The target was a CheY-like chemotaxis protein from Dyella, or possibly one domain of it. Its site was a largely hydrophobic helical face, edged by acidic residues and adjoining a loop.

Target sequence: MSAESPNADIGDQQPPRPRVLVVEDQDDVRAILCAMLEELGFEVMSAINADVAHALLAAGGRFDLLLTDVNMPGSFDGAQLAFLAREIDPNMMIVVASGRIDEAAGRLPADLSILRKPFGLEELVAVVGNRRHRPDEQASDVVA

Starting binder: QERMDRSRIRLRFLDFLLQGYYDDEPKFTEEELEEFIEEVKEHPGPDWSPIAKIVIRLIEEREERQ

Backbone model:
């Protein structure tokens, strides 16, 4: 009669939803992006500027993805936020949105993704789709 | 798979809203709006309250311009 089943499916563990921090100062754009990312399967938090985002990260917030504008008003901008986020969590994926990629490239850490504004759903999916879990069990070498 | 198809409908409407901000005016039809509203009612996913406020505001602005 021992009920020692820990109910953890070690081999078929269902991972928690990936967490994203969205940093966007325009209220409507922030709401739309958050809703899109929730529909794409993310657990979403948002921040109105880099200061709020940094405070969340410094307080121990953990995210799989940071999506931030490069140019935002505040004490520091999204480029500075990207450097701080990399220091705090080297495993976090960082996506920066910029209307001027050629000028932003020298001010950003290496190994991040840049999302050129204006962008839509296709561009967003392409960037975040590379971060979803490995779906090798989905007949990955079979052409759909 | 069915969940992915329903997400595509909602994502397309959100994409219309986002593109409207980049193009300086939203371009969605009454049919697209009705389809989105019905989808949200039938399949409540994330908190749609912020999106609903945006849509209501845009509808009111459109009606006042006529």
């Amino acid at each position: 009669m021992s009920a020692e089943s820990p109910n953890a499916d070690i081999g078929d563990q269902q991972p928690p939803r990936p967490r994203v921090l969205v940093v966007e100062d325009q209220d409507d754009v922030r709401a739309i992006l958050c809703a899109m990312l929730e529909e794409l399967g993310f657990e979403v938090m948002s921040a109105i500027n880099a200061d709020v985002a940094h405070a969340l990260l410094a307080a121990g917030g953990r995210f799989d993805l940071l999506l931030t504008d490069v140019n935002m008003p505040g004490s520091f901008d999204g480029a500075q936020l990207a450097f701080l986020a990399r220091e705090i969590d080297p495993n976090m994926m960082i996506v920066v949105a910029s209307g001027r990629i050629d000028e932003a490239a020298g001010r950003l850490p290496a190994d991040l993704s840049i999302l050129r504004k204006p962008f839509g759903l296709e561009e967003l999916v392409a960037v975040v789709g590379n971060r979803r879990h490995r779906p090798d069990e989905q007949a990955s070498d079979v052409v759909a | 798979q069915e969940r992915m198809d329903r997400s595509r409908i909602r994502l397309r409407f959100l994409d219309f809203l986002l593109q409207g901000y980049y193009d300086d005016e939203p371009k969605f039809t009454e049919e697209e709006l009705e389809e989105f509203i019905e989808e949200v009612k039938e399949h409540p996913g994330p908190d749609w309250s912020p999106i609903a406020k945006i849509v209501i505001r845009l509808i009111e602005e459109r009606e006042e311009r006529q």

The 66-residue minibinder met the site with its first and third helices. Each trial mutated the incumbent, the best design so far, and was compared with it. All structures and binding changes here were computed, not measured.

Trial 1 combined Leu11Val, Pro46Lys and Ile54Leu. Leu11 had rested against the target's Met36, Glu39, Leu40 and Leu121, Pro46 against Glu38, and Ile54 against Asp28 and Ile32. The prediction marked this as a far worse binder. No reliable binding arrangement emerged, and no single mutation could be blamed.

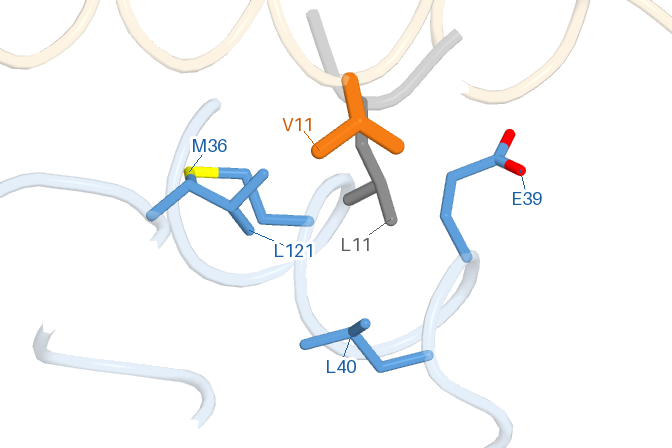
Leu11Val, with the old side chain gray, the new one orange, and target Met36, Glu39, Leu40 and Leu121 blue. These views use one predicted model apiece and draw its polar contacts as dashes; the text goes by what most predictions agree on, which may be fewer bonds.

Trial 2 made Leu14Tyr, Asp15Val and Arg57Thr. Leu14 had touched the target's Ile32, Ala35 and Met36, Asp15 had touched Met36 and hydrogen-bonded to Leu121's backbone, and Arg57 had formed a salt bridge with Asp28. Predicted binding was far worse than the incumbent's. The binder's placement became uncertain, perhaps through crowding or the loss of both polar links.

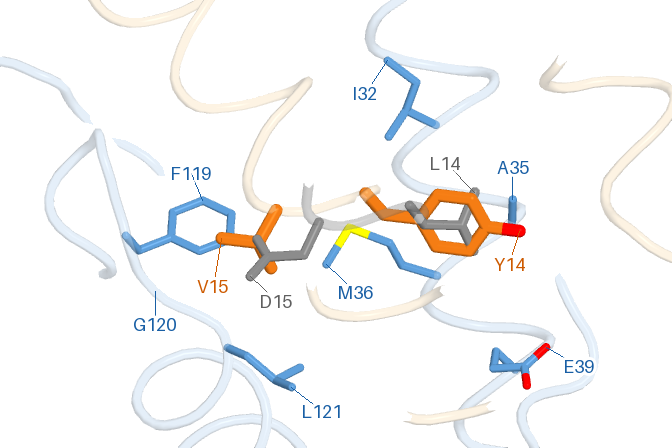
Leu14Tyr and Asp15Val near target Ile32, Met36 and Leu121.

Trial 3 made Pro50Phe, where proline had only grazed the target's Ala31. The variant was modelled as a weaker binder. The ring did settle against Ala31, but proline may have mattered more for shaping the start of the third helix.

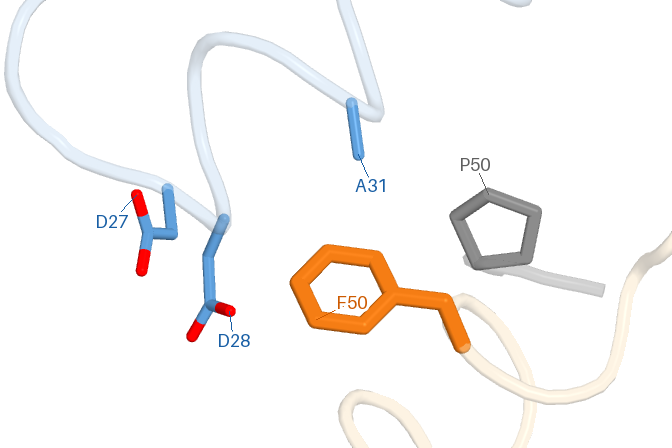
Pro50Phe beside target Asp27, Asp28 and Ala31.

Trial 4 made Glu39Tyr in the binder's second helix, at a position with no lasting target contact. The computation pointed to a worse binder. Tyrosine made no steady contact either, and the binder's Ile54 lost the target's Asp28, suggesting an indirect effect.

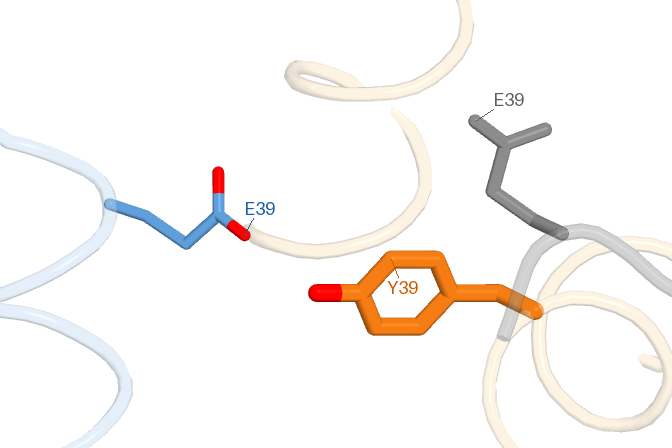
Binder Glu39Tyr and the target's own Glu39, with the old binder overlaid on the new pose.

Trial 5 combined Arg10Leu, Tyr22Phe and Asp47Gln. Arg10 had formed a salt bridge with the target's Glu39, Tyr22 had lain against Pro118 and Phe119, and Asp47 had no stable partner. Predicted binding was better, and this became the incumbent. Leu10 still touched the target's Glu39, Phe22 added Lys117, and Gln47 reached Ala35 and Glu38. Removing a negative charge near Glu38 may have helped, though the mutations' contributions were not separated.

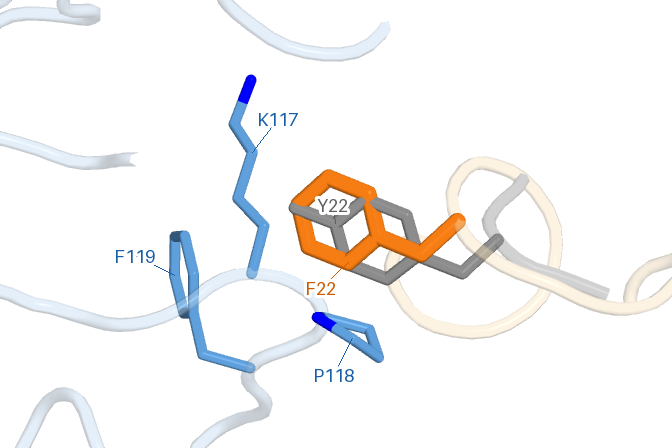
Tyr22Phe beside target Lys117, Pro118 and Phe119.

Trial 6 made Leu14Tyr, Leu17Thr and Leu18Phe. All three leucines had touched the target's Ile32, with Leu14 also on Ala35 and Met36, and Leu18 on Leu33, Met36 and Phe119. The variant was predicted to be a far weaker binder. It could not be placed reliably, plausibly because two rings and a small polar residue disrupted a close hydrophobic fit.

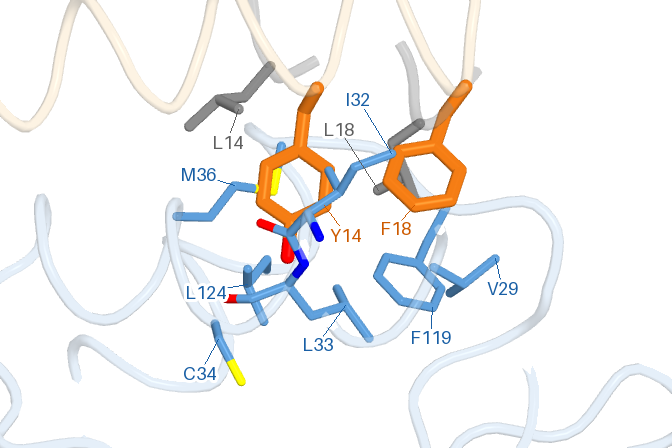
Leu14Tyr and Leu18Phe near target Ile32, Met36 and Phe119, with the variant overlaid on the earlier pose.

Trial 7 made Leu17Met, at a leucine that touched only the target's Ile32. The prediction indicated a far worse binder. Methionine kept that contact while the binder's Ile54 lost it, a small shift that did not explain so large a drop.

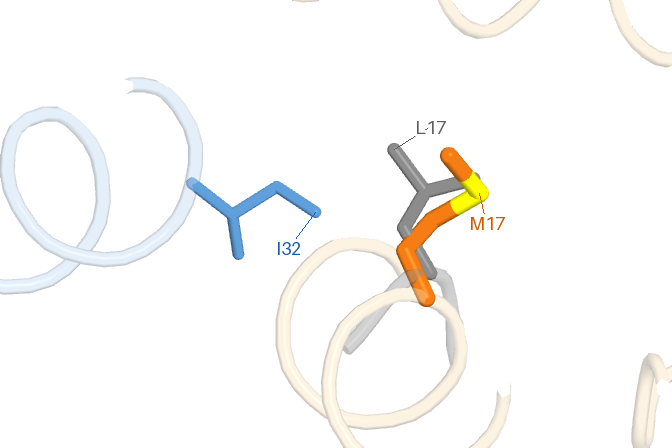
Leu17Met beside target Ile32.

Trial 8 made the reversion Phe22Tyr, where the ring lay against the target's Lys117, Pro118 and Phe119. Computed binding was on par with the incumbent's, and Phe22 stayed. Tyrosine kept all three contacts, although the binder's Gln47 lost the target's Glu38. This suggested that the gain in trial 5 came mainly from the other two mutations.

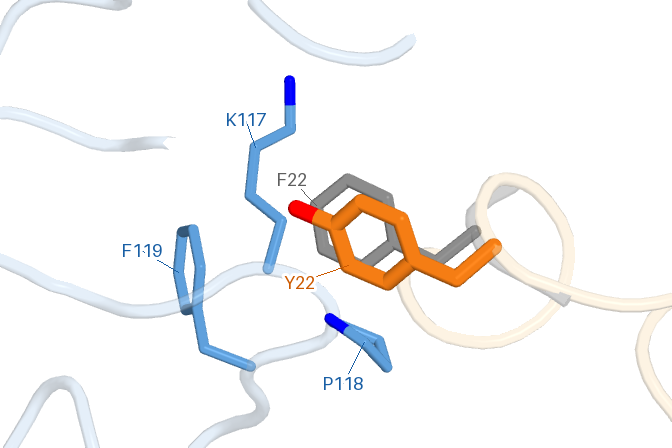
Phe22Tyr beside target Lys117, Pro118 and Phe119.

Trial 9 combined Leu10Phe, Ile54Met and Arg57Val. Leu10 had touched the target's Glu39, Ile54 had met Asp28 and Ile32, and Arg57 had paired with Asp28. The variant was modelled as a far weaker binder. No dependable complex was found; removing the salt bridge was one of several possible causes.

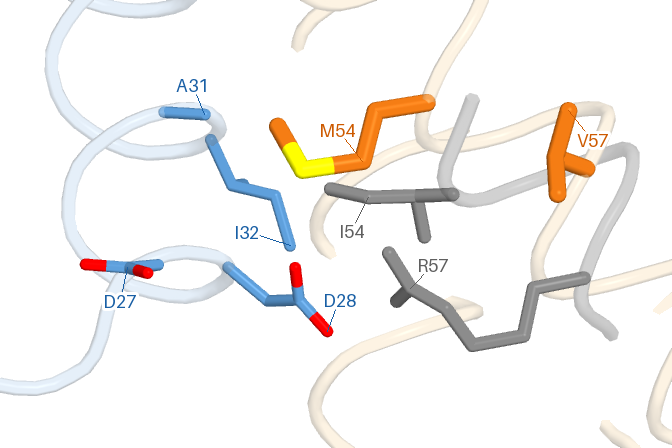
Ile54Met and Arg57Val near target Asp28 and Ile32, with the variant overlaid on the earlier pose.

Trial 10 made Asp15Ser, where aspartate touched the target's Leu121 and hydrogen-bonded to its backbone. This was predicted to be a better binder and became the incumbent. Serine kept both interactions. The binder's Gln19 reached the target's Gly120 and its His43 hydrogen-bonded to the target's Glu39, while its Leu18 lost Met36. A small neutral side chain probably supplied the same bond without the cost of burying a charge.

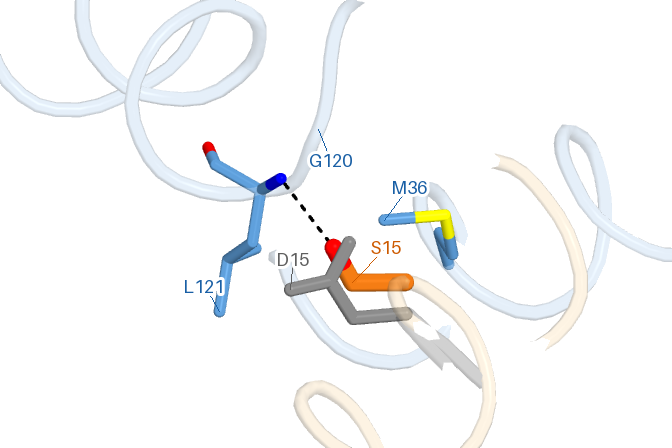
Asp15Ser beside target Met36, Gly120 and Leu121.

Trial 11 made Leu14Val, at the leucine contacting the target's Ile32, Ala35 and Met36. Predicted binding was far worse than the incumbent's. The model could not settle on a placement. Valine was probably too short to fill the space, and it also favors helices less.

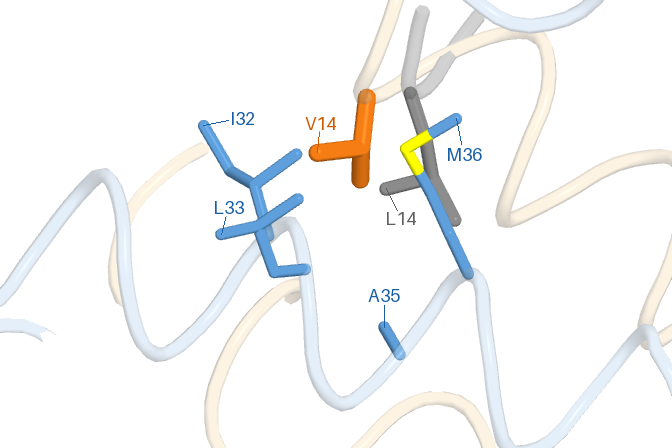
Leu14Val near target Ile32, Ala35 and Met36, with the variant overlaid on the earlier pose.

Trial 12 repeated Phe22Tyr, now alongside Ser15, with the ring still against the target's Lys117, Pro118 and Phe119. This variant was computed to be a weaker binder. The loop contacts survived, but the binder's His43 and Gln47 lost the target's Glu39 and Glu38, respectively. Given trial 8, the hydroxyl's cost seemed to depend on the surrounding design.

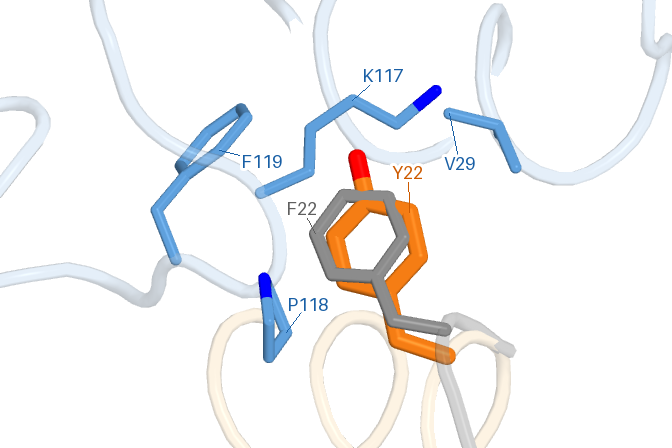
Phe22Tyr near target Val29, Lys117, Pro118 and Phe119.

Trial 13 combined Leu14Met, Leu17Arg and Gln19Arg. Leu14 had met the target's Ile32, Ala35 and Met36, Leu17 had met Ile32, and Gln19 had met Gly120. The prediction marked it as a far worse binder. Its position on the target was unresolved, and placing a charge beside hydrophobic Ile32 may have contributed.

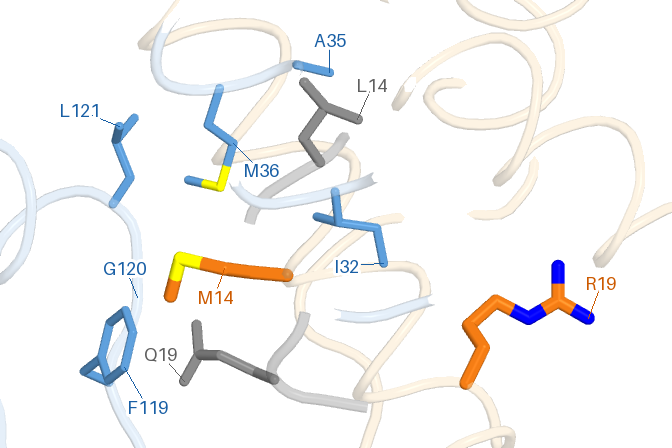
Leu14Met and Gln19Arg near target Ile32, Met36 and Gly120, with the variant overlaid on the earlier pose.

Trial 14 made Leu14Phe, again at the contact with the target's Ile32, Ala35 and Met36. Modelled binding was far worse than the incumbent's. The ring kept Ala35 and Met36 but lost Ile32, and the binder's His43 and Gln47 lost their target contacts. Together with the valine result, this suggested a space closely matched to leucine's size and shape.

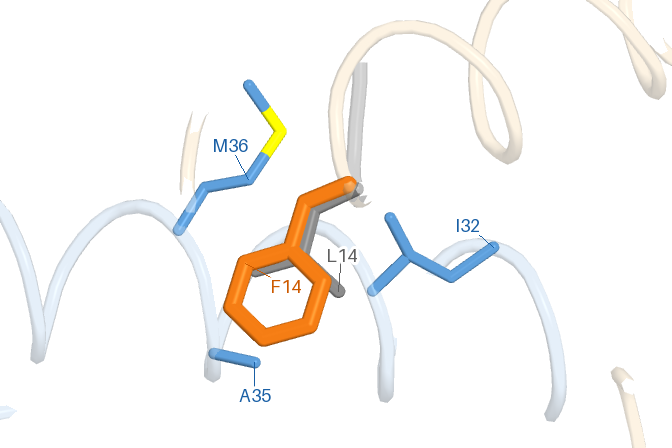
Leu14Phe beside target Ile32, Ala35 and Met36.

Trial 15 made Leu18Val, Trp48Tyr and Ile54Lys. Leu18 had touched the target's Ile32, Leu33 and Phe119, Trp48 the target's Glu39, and Ile54 Asp28 and Ile32. The variant was expected to be a far weaker binder. No trustworthy arrangement was obtained, possibly because all three mutations reduced hydrophobic coverage.

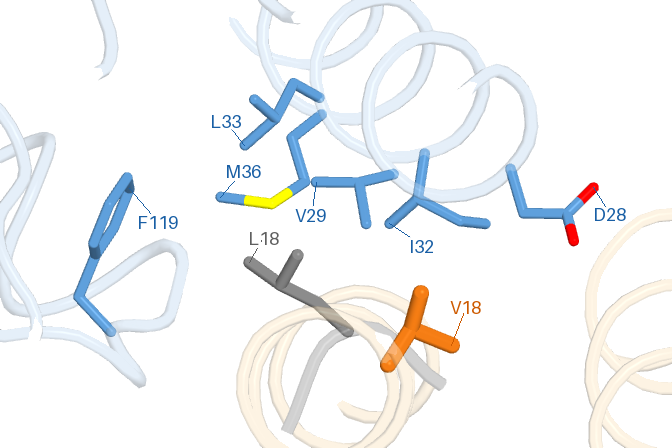
Leu18Val near target Ile32, Leu33 and Phe119.

Trial 16 combined Ser7Asn, Leu10Tyr and Leu14Ile. Ser7 had hydrogen-bonded to the target's Glu39, which Leu10 only brushed, and Leu14 had met Ile32, Ala35 and Met36. The computation indicated a far worse binder. The complex was poorly defined, consistent with a need for leucine's shape at position 14, although isoleucine was not tested alone.

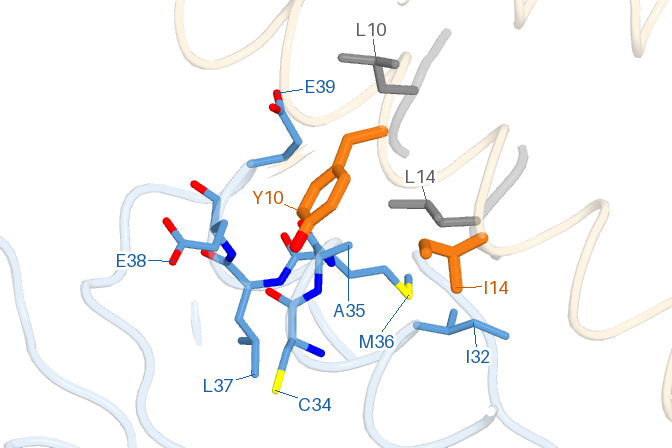
Leu14Ile and Leu10Tyr near target Ile32, Met36 and Glu39, with the variant overlaid on the earlier pose.

Trial 17 made Leu11Phe, where leucine sat among the target's Met36, Glu39, Leu40 and Leu121. Predicted binding was far worse than the incumbent's. The ring kept all four neighbors, and the binder's Leu18 regained Met36. However, Ser7 and His43 lost their hydrogen bonds to the target's Glu39, and Ile54 lost the target's Ile32. The added bulk may have shifted the whole binder.

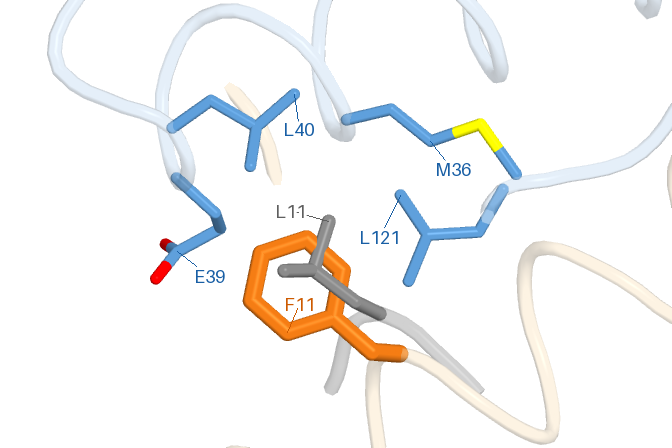
Leu11Phe among target Met36, Glu39, Leu40 and Leu121.

Trial 18 made Pro46Arg, at a proline that by then had no steady target contact. The variant was modelled as a far weaker binder. Arginine found no lasting partner either, so the contacts offered no explanation. Proline may have helped hold the binder's local shape.

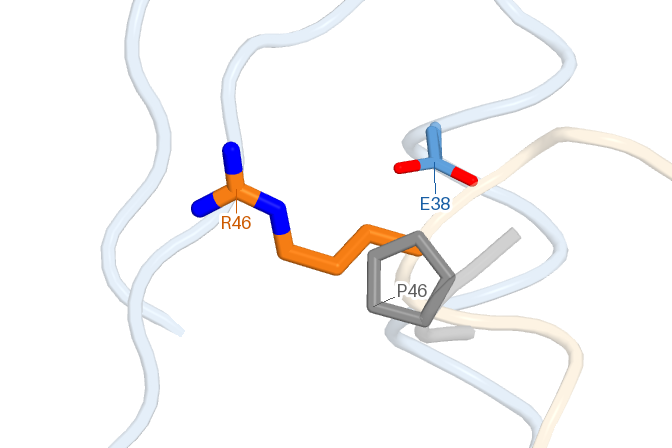
Pro46Arg near target Glu38, with the old binder overlaid on the new pose.

Trial 19 made Tyr21Val. The tyrosine had hydrogen-bonded to the target's Asp28 and lain against Asp28, Val29 and Ile32. The prediction marked this as a better binder, and it became the incumbent. Valine kept touching Asp28 and Ile32 without the hydrogen bond. The binder's Leu18 exchanged the target's Leu33 for Val29, and the Gln19 and His43 contacts disappeared. The smaller side chain may have let the helix seat more comfortably.

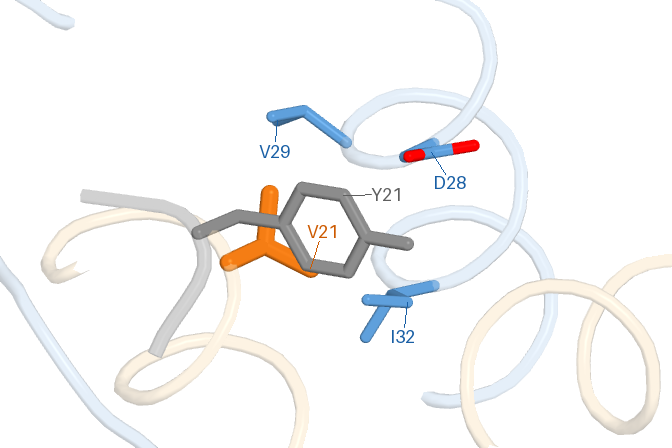
Tyr21Val beside target Asp28, Val29 and Ile32.

That variant was the best overall, carrying Arg10Leu, Asp15Ser, Tyr21Val, Tyr22Phe and Asp47Gln. It was predicted to bind far better than the starting design, with a confidently modelled interface.

Final binder: QERMDRSRILLRFLSFLLQGVFDDEPKFTEEELEEFIEEVKEHPGPQWSPIAKIVIRLIEEREERQ

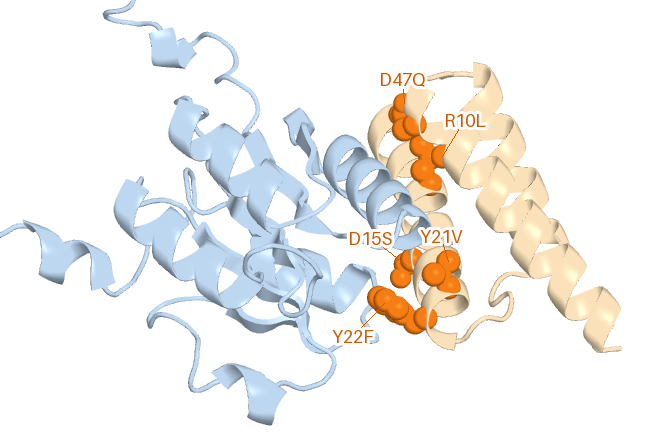
The final complex, with the target pale blue, the binder pale orange, and the side chains changed from the start as orange spheres.

The predictions favored a closely fitted hydrophobic strip on the binder's first helix. Leu11 met the target's Met36, Leu40 and Leu121, Leu14 met Ile32, Ala35 and Met36, Leu17 met Ile32, and Leu18 met Val29, Ile32 and Phe119. Single substitutions supported leucine at 11, 14 and 17, whereas 18 was changed only in combinations. They also favored small neutral serine at 15 for the target's Leu121 backbone, compact valine at 21, and an aromatic ring at 22 against Lys117 to Phe119, preferably phenylalanine.

Around that strip, the best design placed Ser7 and Leu10 by the target's Glu39, neutral Gln47 by Ala35, Ile51 and Ile54 on Ile32, and Arg57 against Asp28, though none was tested alone. The predictions argued against rings at 11 or 14, shortening Leu14, methionine at 17, tyrosine at binder position 39, and replacing Pro46 or Pro50. Overall, they favored a snug fit over added bulk or keeping every polar bond.